# Mutating a nanobody against an L7Ae family protein

The target is a ribosomal L7Ae/L30e/S12e/Gadd45 family protein from Proteinivorax.

Target sequence: MISLLGFARKAGKLSLGSTAVEKSIKAKKAKLIIITEDASNNTKDNFYKKANSMHIPIIEKFNQKQLGNALGKSNTTVVSIVDKGFAKAILKKWEGGKYSVE

Starting nanobody sequence: QVQLVESGGGSVQAGGSLRLSCAASGSISSIRALGWFRQAPGKEREGVAALLLALDVKYYANSVKGRFTVSLDNAKNTVYLQMNSLKPEDTALYYCAAKLSPPVKLMEPEEYDYWGQGTQVTVSA

Predicted structure:
């Protein structure tokens, strides 16, 4: 799953960090939100509310260190995928092994 | 408030097919995911198939992959479960459910907000 995030960033299809993710939500570009498991409760509450109001799927995965190291931006707690194809591929990896995802 | 009404259950021999329907009404614009669940006697309710509306992503239990297909008719506000190559193990009460909150854990029954009454599917050997 982390390698798909790297590809999405390289393709210009990833928004990194709270400010960029909020902008992608408001612009109706965000297709999937990933928030780290160690994000603060305030950060989680904020993005869960925004995701629900804009009908955007949101998942909890990774910690700040994992996400920051993989994407080259420290203290990253939230990212958005702004491409439907990458969003579907990531969700498929998220549920893989437990369910079949198409 | 959302209302869900299932139909299309029945009895069929193993290898047969059935199509379940779930008509949604009420505040349906708030629905984020639609799911099919089943409960056999003495067992817990389990996820069978789910549809994430925003991305048109379909989820299936591994036991039904390749045999069952979930689909949505937006014009009729009806979600379908096409069940092919039915087995006696598929015998259960089948429920339609709607999720209004952000789609996390789409195959978990406790995550769903509204439920239909259920429709019985019986598959004989």
């Amino acid at each position: 799953m982390i390698s798909l995030l790297g590809f999405a960033r390289k393709a210009g299809k990833l928004s990194l960090g709270s400010t960029a993710v909020e902008k992608s939500i408001k612009a109706k570009k965000a297709k999937l939100i990933i928030i780290t498991e160690d994000a603060s409760n305030n950060t989680k509450d904020n993005f869960y509310k925004k995701a629900n109001s804009m009908h955007i799927p949101i998942i909890e995965k990774f910690n700040q260190k994992q996400l920051g190291n993989a994407l080259g931006k420290s203290n990253t707690t939230v990212v958005s995928i702004v491409d439907k194809g990458f969003a579907k591929a990531i969700l498929k990896k998220w549920e893989g092994g437990k369910y079949s995802v198409e | 408030q959302v209302q869900l009404v299932e139909s299309g259950g029945g009895s069929v021999q193993a290898g047969g097919s059935l199509r379940l329907s779930c008509a949604a009404s009420g505040s349906i614009s708030s629905i984020r995911a639609l799911g099919w669940f089943r409960q056999a006697p003495g067992k817990e309710r389990e996820g069978v198939a789910a549809l994430l509306l925003a991305l048109d992503v379909k989820y299936y239990a591994n036991s039904v992959k390749g045999r069952f297909t979930v689909s949505l008719d937006n014009a009729k506000n009806t979600v379908y479960l096409q069940m092919n190559s039915l087995k006696p193990e598929d015998t259960a009460l089948y429920y339609c459910a709607a999720k209004l909150s952000p789609p996390v854990k789409l195959m978990e029954p406790e995550e769903y907000d509204y439920w239909g009454q259920g429709t019985q599917v019986t598959v004989s050997a």

The site includes the target's stretch from N52 to I58, the helical residues K84 and K88, and the C-terminal segment ending in the strand S100 to E102. The nanobody meets it with all three CDRs and part of its framework. Numbering is sequential along each chain and follows no antibody scheme.

All structures and outcomes here are computed predictions, untested by experiment. Each step mutates the reference, the best nanobody so far, which is initially the starting sequence.

## Step 1: K to R at position 58

In CDR2, K58 forms a backbone-to-backbone hydrogen bond with the target's E102. With arginine, predicted affinity is essentially unchanged, and the reference stays. The bond persists, probably because it does not involve the side chain.

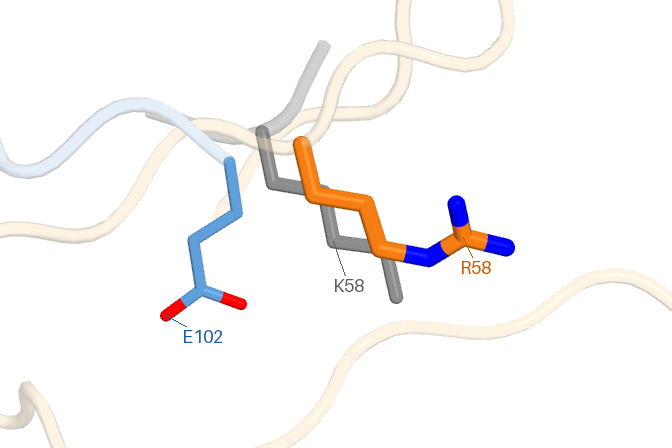
K to R at position 58 beside target E102, with the old side chain gray, the new one orange and the target blue. Each close-up shows one of several predicted models, with close polar atoms joined by dashes; only those that persist from model to model count as bonds in the text.

## Step 2: L to F at position 52, V to I at position 104

L52 in CDR2 grazes target P57 and L91, while V104 in CDR3 grazes target Y48 and I58. The pair scores below the reference. F52 rests on target P57, and I104 on P57, I58 and I59, but the binder's P102 loses target I58. The added bulk may displace neighbouring residues.

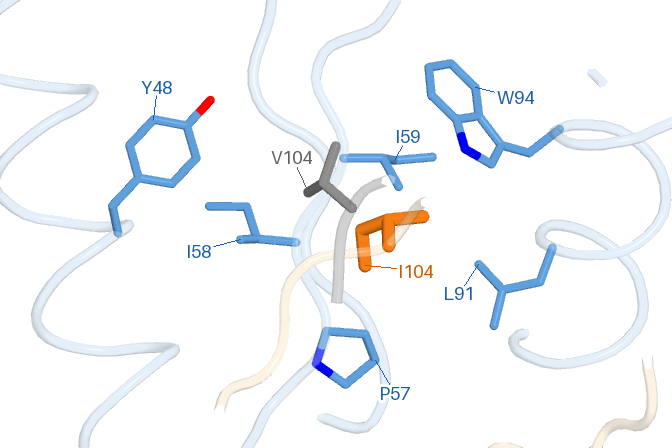
V to I at position 104, with target P57, I58 and I59.

## Step 3: R to Y at position 32, V to T at position 104

R32 in CDR1 hydrogen-bonds to target H55 and the N52 backbone; the binder's V104 makes only light contact. This variant scores level with the reference and is set aside. Y32 trades those bonds for contact with target P57, while T104 meets target P57 and I59 and hydrogen-bonds to W94. Gains and losses may cancel.

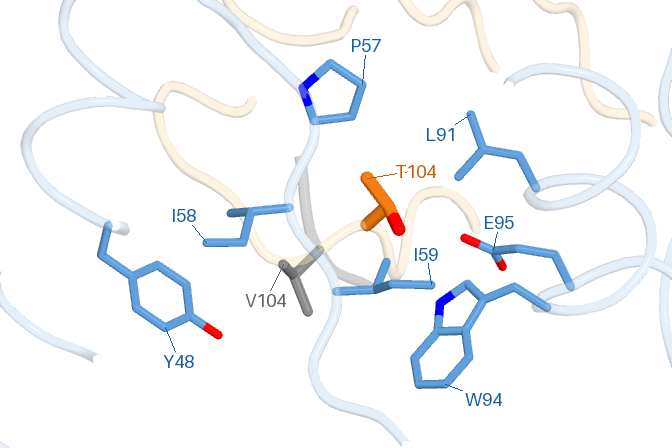
V to T at position 104, with target P57, I59 and W94.

## Step 4: Y to M at position 59, K to R at position 105, L to I at position 106

Y59 in CDR2 lies against target E95 and V101, whereas K105 and L106 in CDR3 have no lasting contact. Predicted affinity increases, and all three mutations enter the reference. M59 keeps the same partners, I106 stays free, and R105 leans on target W94 and forms a salt bridge with E95. Arginine's flat, charged tip plausibly suits this aromatic and acidic pair, but its contribution is not isolated.

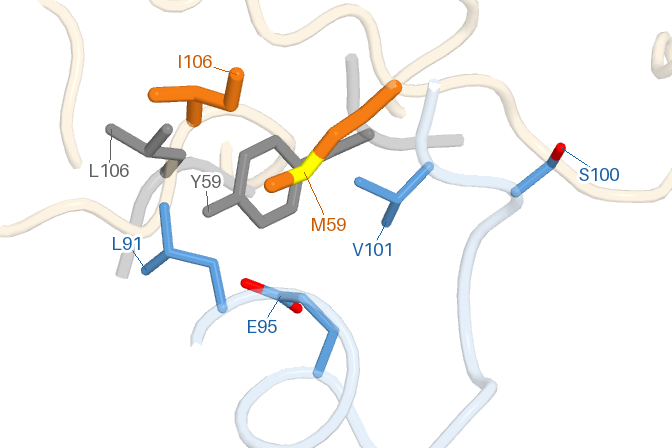
Y to M at position 59 and L to I at position 106, with target E95 and V101.

## Step 5: L to Q at position 55

L55 in CDR2 now sits against target K31, P57 and A87. Predicted affinity decreases sharply. The nanobody cannot be placed reliably, so there are no new contacts to interpret. A polar amide may be ill suited to this largely nonpolar patch.

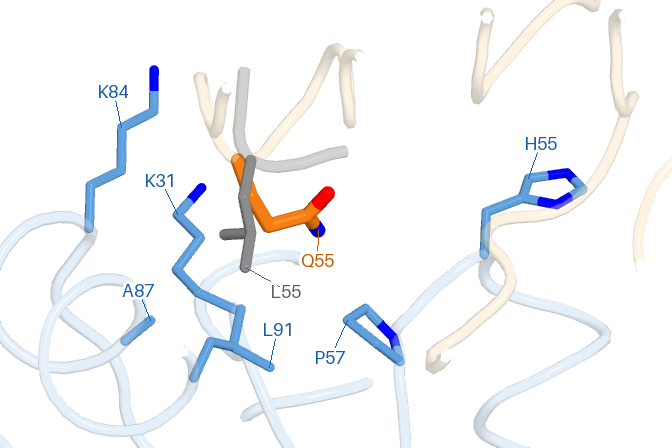
L to Q at position 55, with target K31, P57 and A87.

## Step 6: L to F at position 52, P to L at position 102

The binder's L52 rests on target P57, and P102 in CDR3 brushes target N52, I56 and I58. The variant scores far below the reference. F52 keeps P57 and L102 reaches target Y48, A51 and I58, but the salt bridges to target E95 and K98 disappear. Either larger side chain could be shifting CDR3.

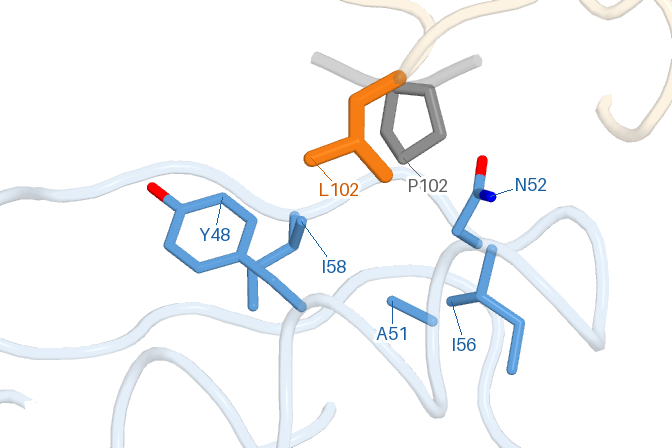
P to L at position 102, with target Y48, A51 and I58.

## Step 7: L to N at position 52, V to Y at position 104

Both binder residues touch target P57, and V104 also meets target I59 and L91. Predicted affinity decreases greatly, and no dependable binding arrangement emerges. Asparagine may be too polar for this hydrophobic surface, tyrosine too large, or both.

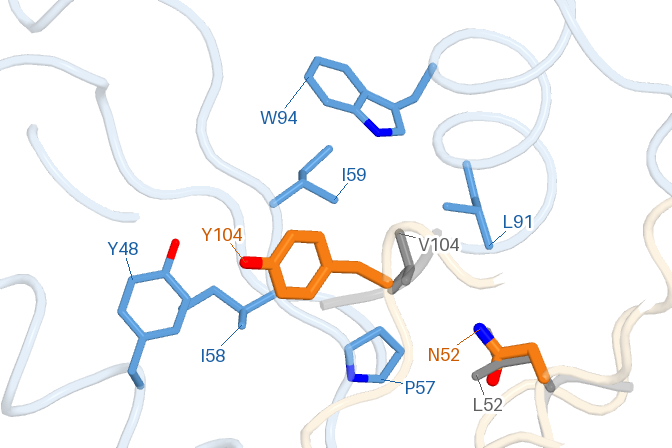
L to N at position 52 and V to Y at position 104, with target P57, I59 and L91.

## Step 8: P to S at position 102

The binder's P102 only skims target N52, I56 and I58. The serine variant scores above the reference and replaces it. S102 hydrogen-bonds to target N52 and the backbones of A51, I56 and I58. Serine offers a hydroxyl and a backbone NH that proline lacks, which likely outweighs R105 losing its contacts with target W94 and E95.

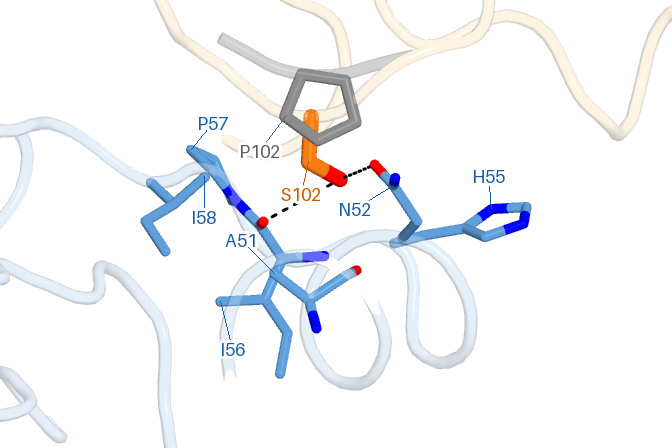
P to S at position 102, with target A51, N52, I56 and I58.

## Step 9: L to M at position 55

The binder's L55 contacts target P57, K84 and A87. Methionine scores far below leucine. M55 touches target K31 and P57 and bonds through its backbone to K84, while the binder's L52 and A54 come away from P57. Hydrophobicity alone seems insufficient: leucine's branched shape probably matters too.

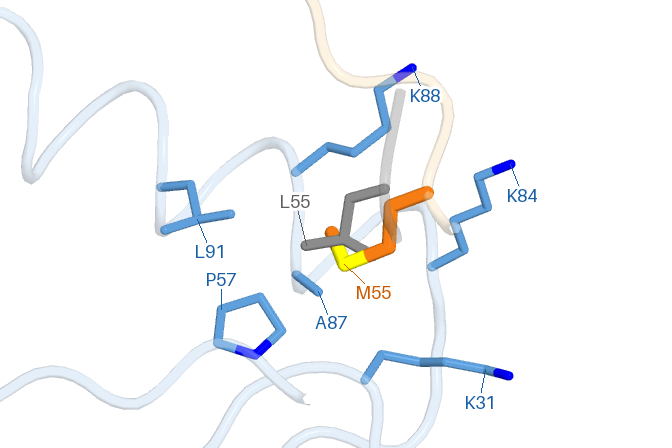
L to M at position 55, with target K31, P57, K84 and A87.

## Step 10: V to K at position 104

The binder's V104 nestles among target P57, I59, L91 and W94 and pairs with the I58 backbone. Predicted affinity decreases steeply. K104 instead lies against target Y48, with a backbone hydrogen bond to W94. The cost of burying a charge probably drives it from the hydrophobic patch.

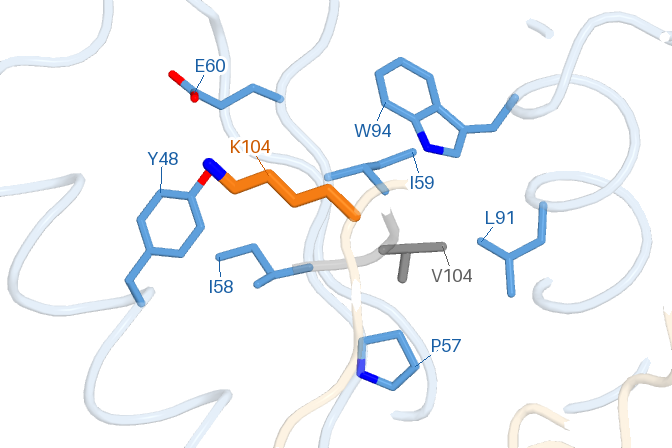
V to K at position 104, with target Y48, I59, L91 and W94.

## Step 11: S to P at position 102, P to S at position 103

In CDR3, S102 hydrogen-bonds to target A51, N52, I56 and I58, and P103 touches target I58. Predicted affinity increases, making this the new reference. P102 now fits against target Y48, N52 and I58 and keeps the backbone bond to I58; S103 makes little contact. This design differs from that of step 4 only at position 103, suggesting that replacing that proline lets the loop settle better.

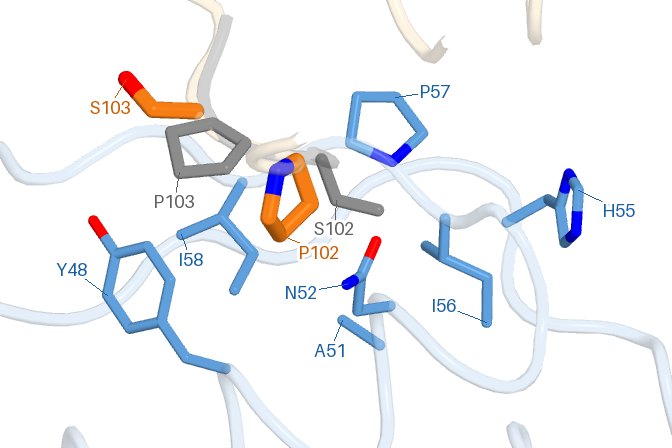
S to P at position 102 and P to S at position 103, with target Y48, N52 and I58.

## Step 12: L to F at position 52, D to G at position 56

In CDR2, L52 rests on target P57, and D56 grazes target K88 and E102. The pair scores far below the reference. F52 retains P57 and G56 hardly engages, but the binder's L55 loses target P57 and its V57 moves from target K88 to L91. Crowding by phenylalanine or loosening by glycine could be responsible.

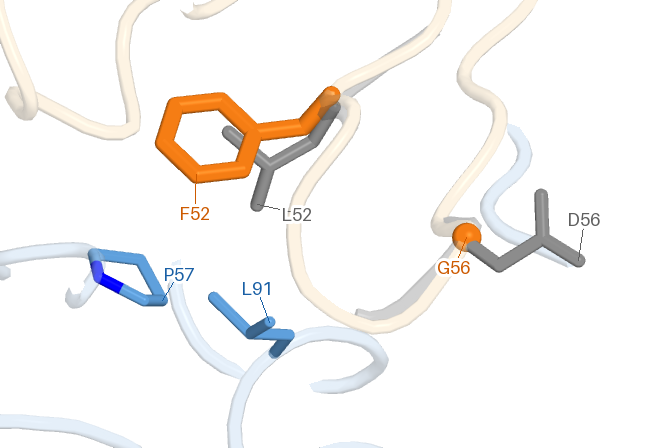
L to F at position 52 and D to G at position 56, with target P57 and L91.

## Step 13: L to D at position 55, S to I at position 101, S to V at position 103

The binder's L55 covers target P57 and A87. Both CDR3 serines brush target Y48, and S103 also I58. A large decrease in predicted affinity follows. I101 and V103 gain contact with Y48, but D55 loses A87, and the binder's L52 and A54 leave P57. Charge at position 55 is the likeliest cause, given steps 5 and 9, though it is not tested alone.

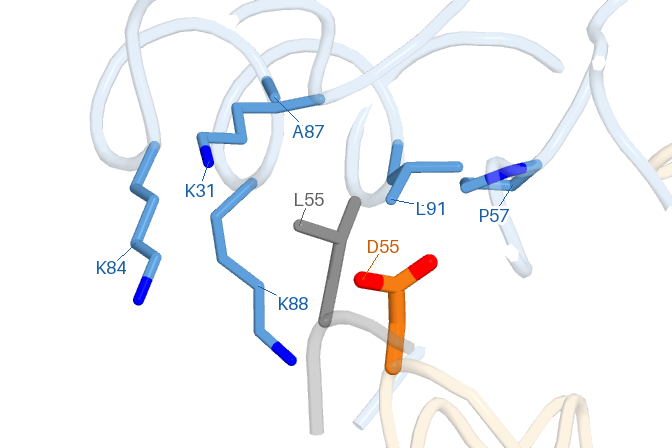
L to D at position 55, with target P57 and A87.

## Step 14: K to S at position 58, S to D at position 103

The binder's K58 pairs with the target's E102 backbone, and S103 lightly touches target Y48 and I58. Predicted affinity holds about steady, and the reference is retained. S58 and D103 reproduce those contacts, so neither side chain appears to contribute much.

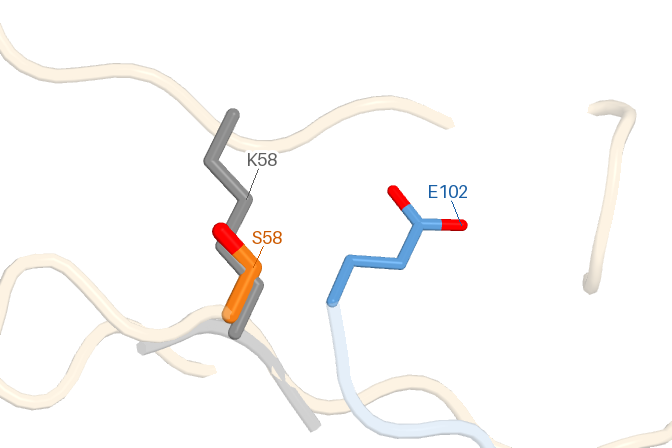
K to S at position 58, with target E102.

## Step 15: R to L at position 32

The binder's R32 hydrogen-bonds to target N52 and H55 and lies against H55. Leucine scores about the same and is not adopted. It keeps only the packing against H55. Arginine's bonds may add little because water competes for the same groups.

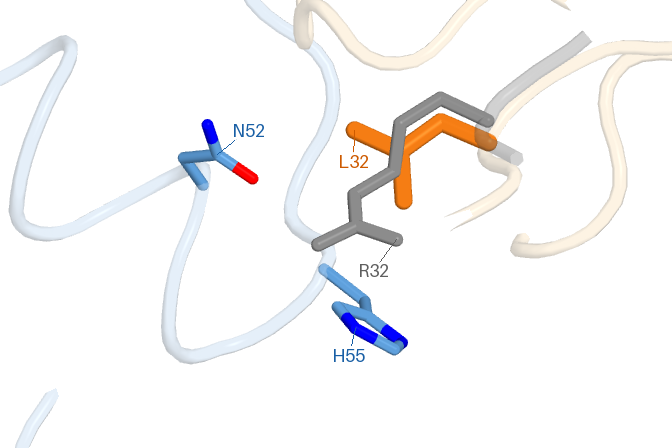
R to L at position 32, with target N52 and H55.

## Step 16: V to Y at position 57

V57 in CDR2 touches target K88. Predicted affinity hardly moves, so valine stays. Y57 reaches target L91 and V101 and hydrogen-bonds to W94. The contacts do not explain why this brings no gain.

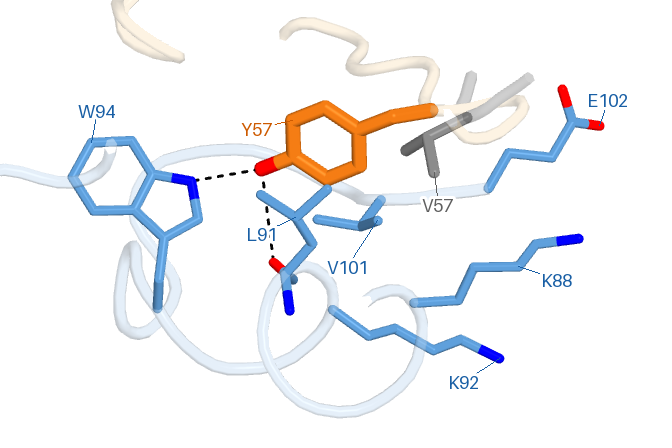
V to Y at position 57, with target K88, L91, W94 and V101.

## Step 17: M to W at position 107

M107 in CDR3 lies against target Y99. Tryptophan scores far below the reference. It still touches Y99, but the binder's E108 and N62 lose hydrogen bonds to target Y99 and S100, respectively, and R105 leaves target W94. The rigid ring probably disturbs a fit that flexible methionine allows.

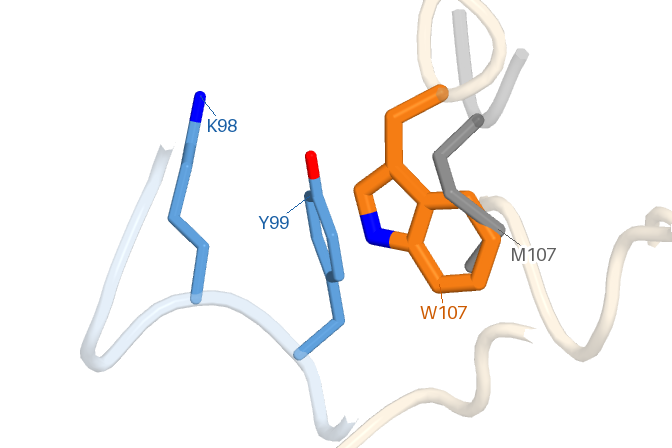
M to W at position 107, with target K98 and Y99.

## Step 18: L to G at position 52, L to D at position 100, P to W at position 102

The binder's L52 covers target P57, L100 in CDR3 grazes target N52, and P102 meets target Y48, N52 and I58. Predicted affinity decreases markedly. G52 and D100 make no stable contact, W102 moves to target H55, and the backbone bonds to I58 vanish. Lost packing and a displaced CDR3 may both contribute.

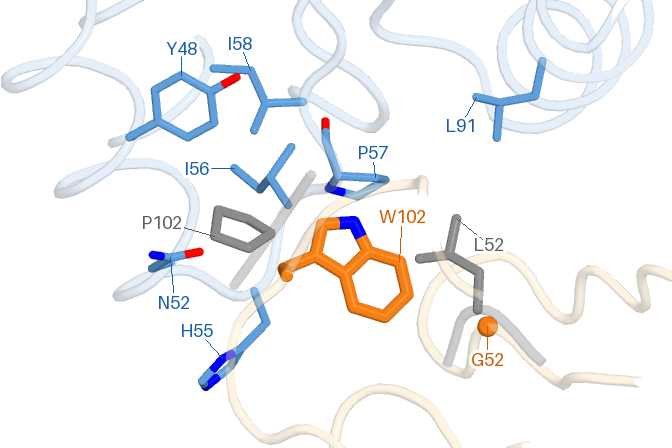
L to G at position 52 and P to W at position 102, with target H55, P57 and I58.

## Step 19: L to S at position 52, K to R at position 58

The binder's L52 sits on target P57, and K58 bonds to the target's E102 backbone. This variant scores far below the reference. R58 keeps its bond, but S52 has no steady partner, and the binder's L55 loses target A87. Since R58 is neutral in step 1, losing leucine's nonpolar contact is the probable cause.

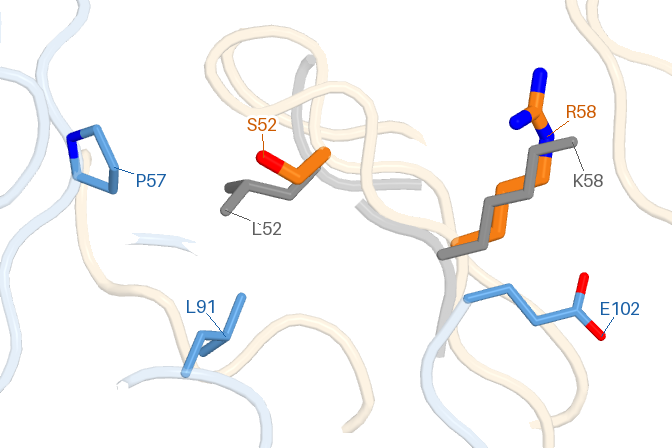
L to S at position 52 and K to R at position 58, with target P57, L91 and E102.

## The resulting design

The best design is the reference from step 11, which scores far above the start. It carries Y to M at position 59, P to S at position 103, K to R at position 105 and L to I at position 106, and its interface is predicted with confidence.

Final sequence: QVQLVESGGGSVQAGGSLRLSCAASGSISSIRALGWFRQAPGKEREGVAALLLALDVKMYANSVKGRFTVSLDNAKNTVYLQMNSLKPEDTALYYCAAKLSPSVRIMEPEEYDYWGQGTQVTVSA

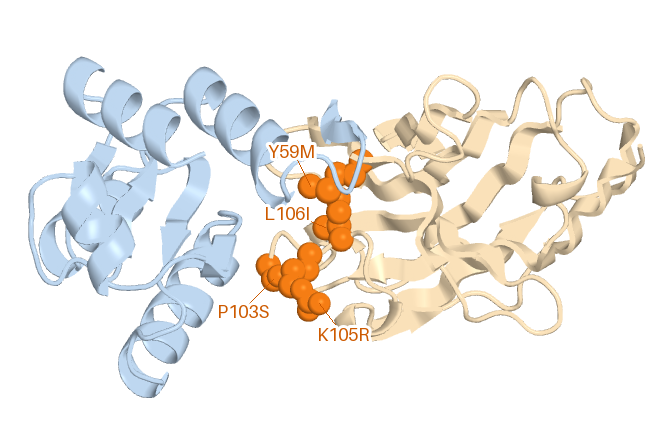
The final complex, with the target pale blue, the binder pale orange and side chains that differ from the start as orange spheres.

## What this target wants from a binder

The predictions favor closely fitting aliphatic side chains around the target's P57, I59, A87, L91 and W94: leucine at binder positions 52 and 55, and valine at 104. Every variant replacing either leucine scores lower, although position 52 is never mutated alone. At 104, threonine is tolerated in one early pair, while lysine is strongly disfavored.

They also favor backbone pairing, from binder positions 102 and 104 to target I58, and from binder positions 58 and 60 to target E102 and S100. Proline at 102 followed by serine at 103 scores above the reverse order and above two prolines. The binder's M59, R105 and I106 are favored as a group, and flexible M107 suits target Y99. Binder positions 32, 57 and 58 tolerate the substitutions tried.

The predictions argue against polar replacements for the two leucines, a charge at 104 and tryptophan at 107. Bulky residues at 52, 102 and 104 are suspect too, though seen only in combinations. Added contacts do not reliably raise predicted affinity, especially when existing ones are displaced.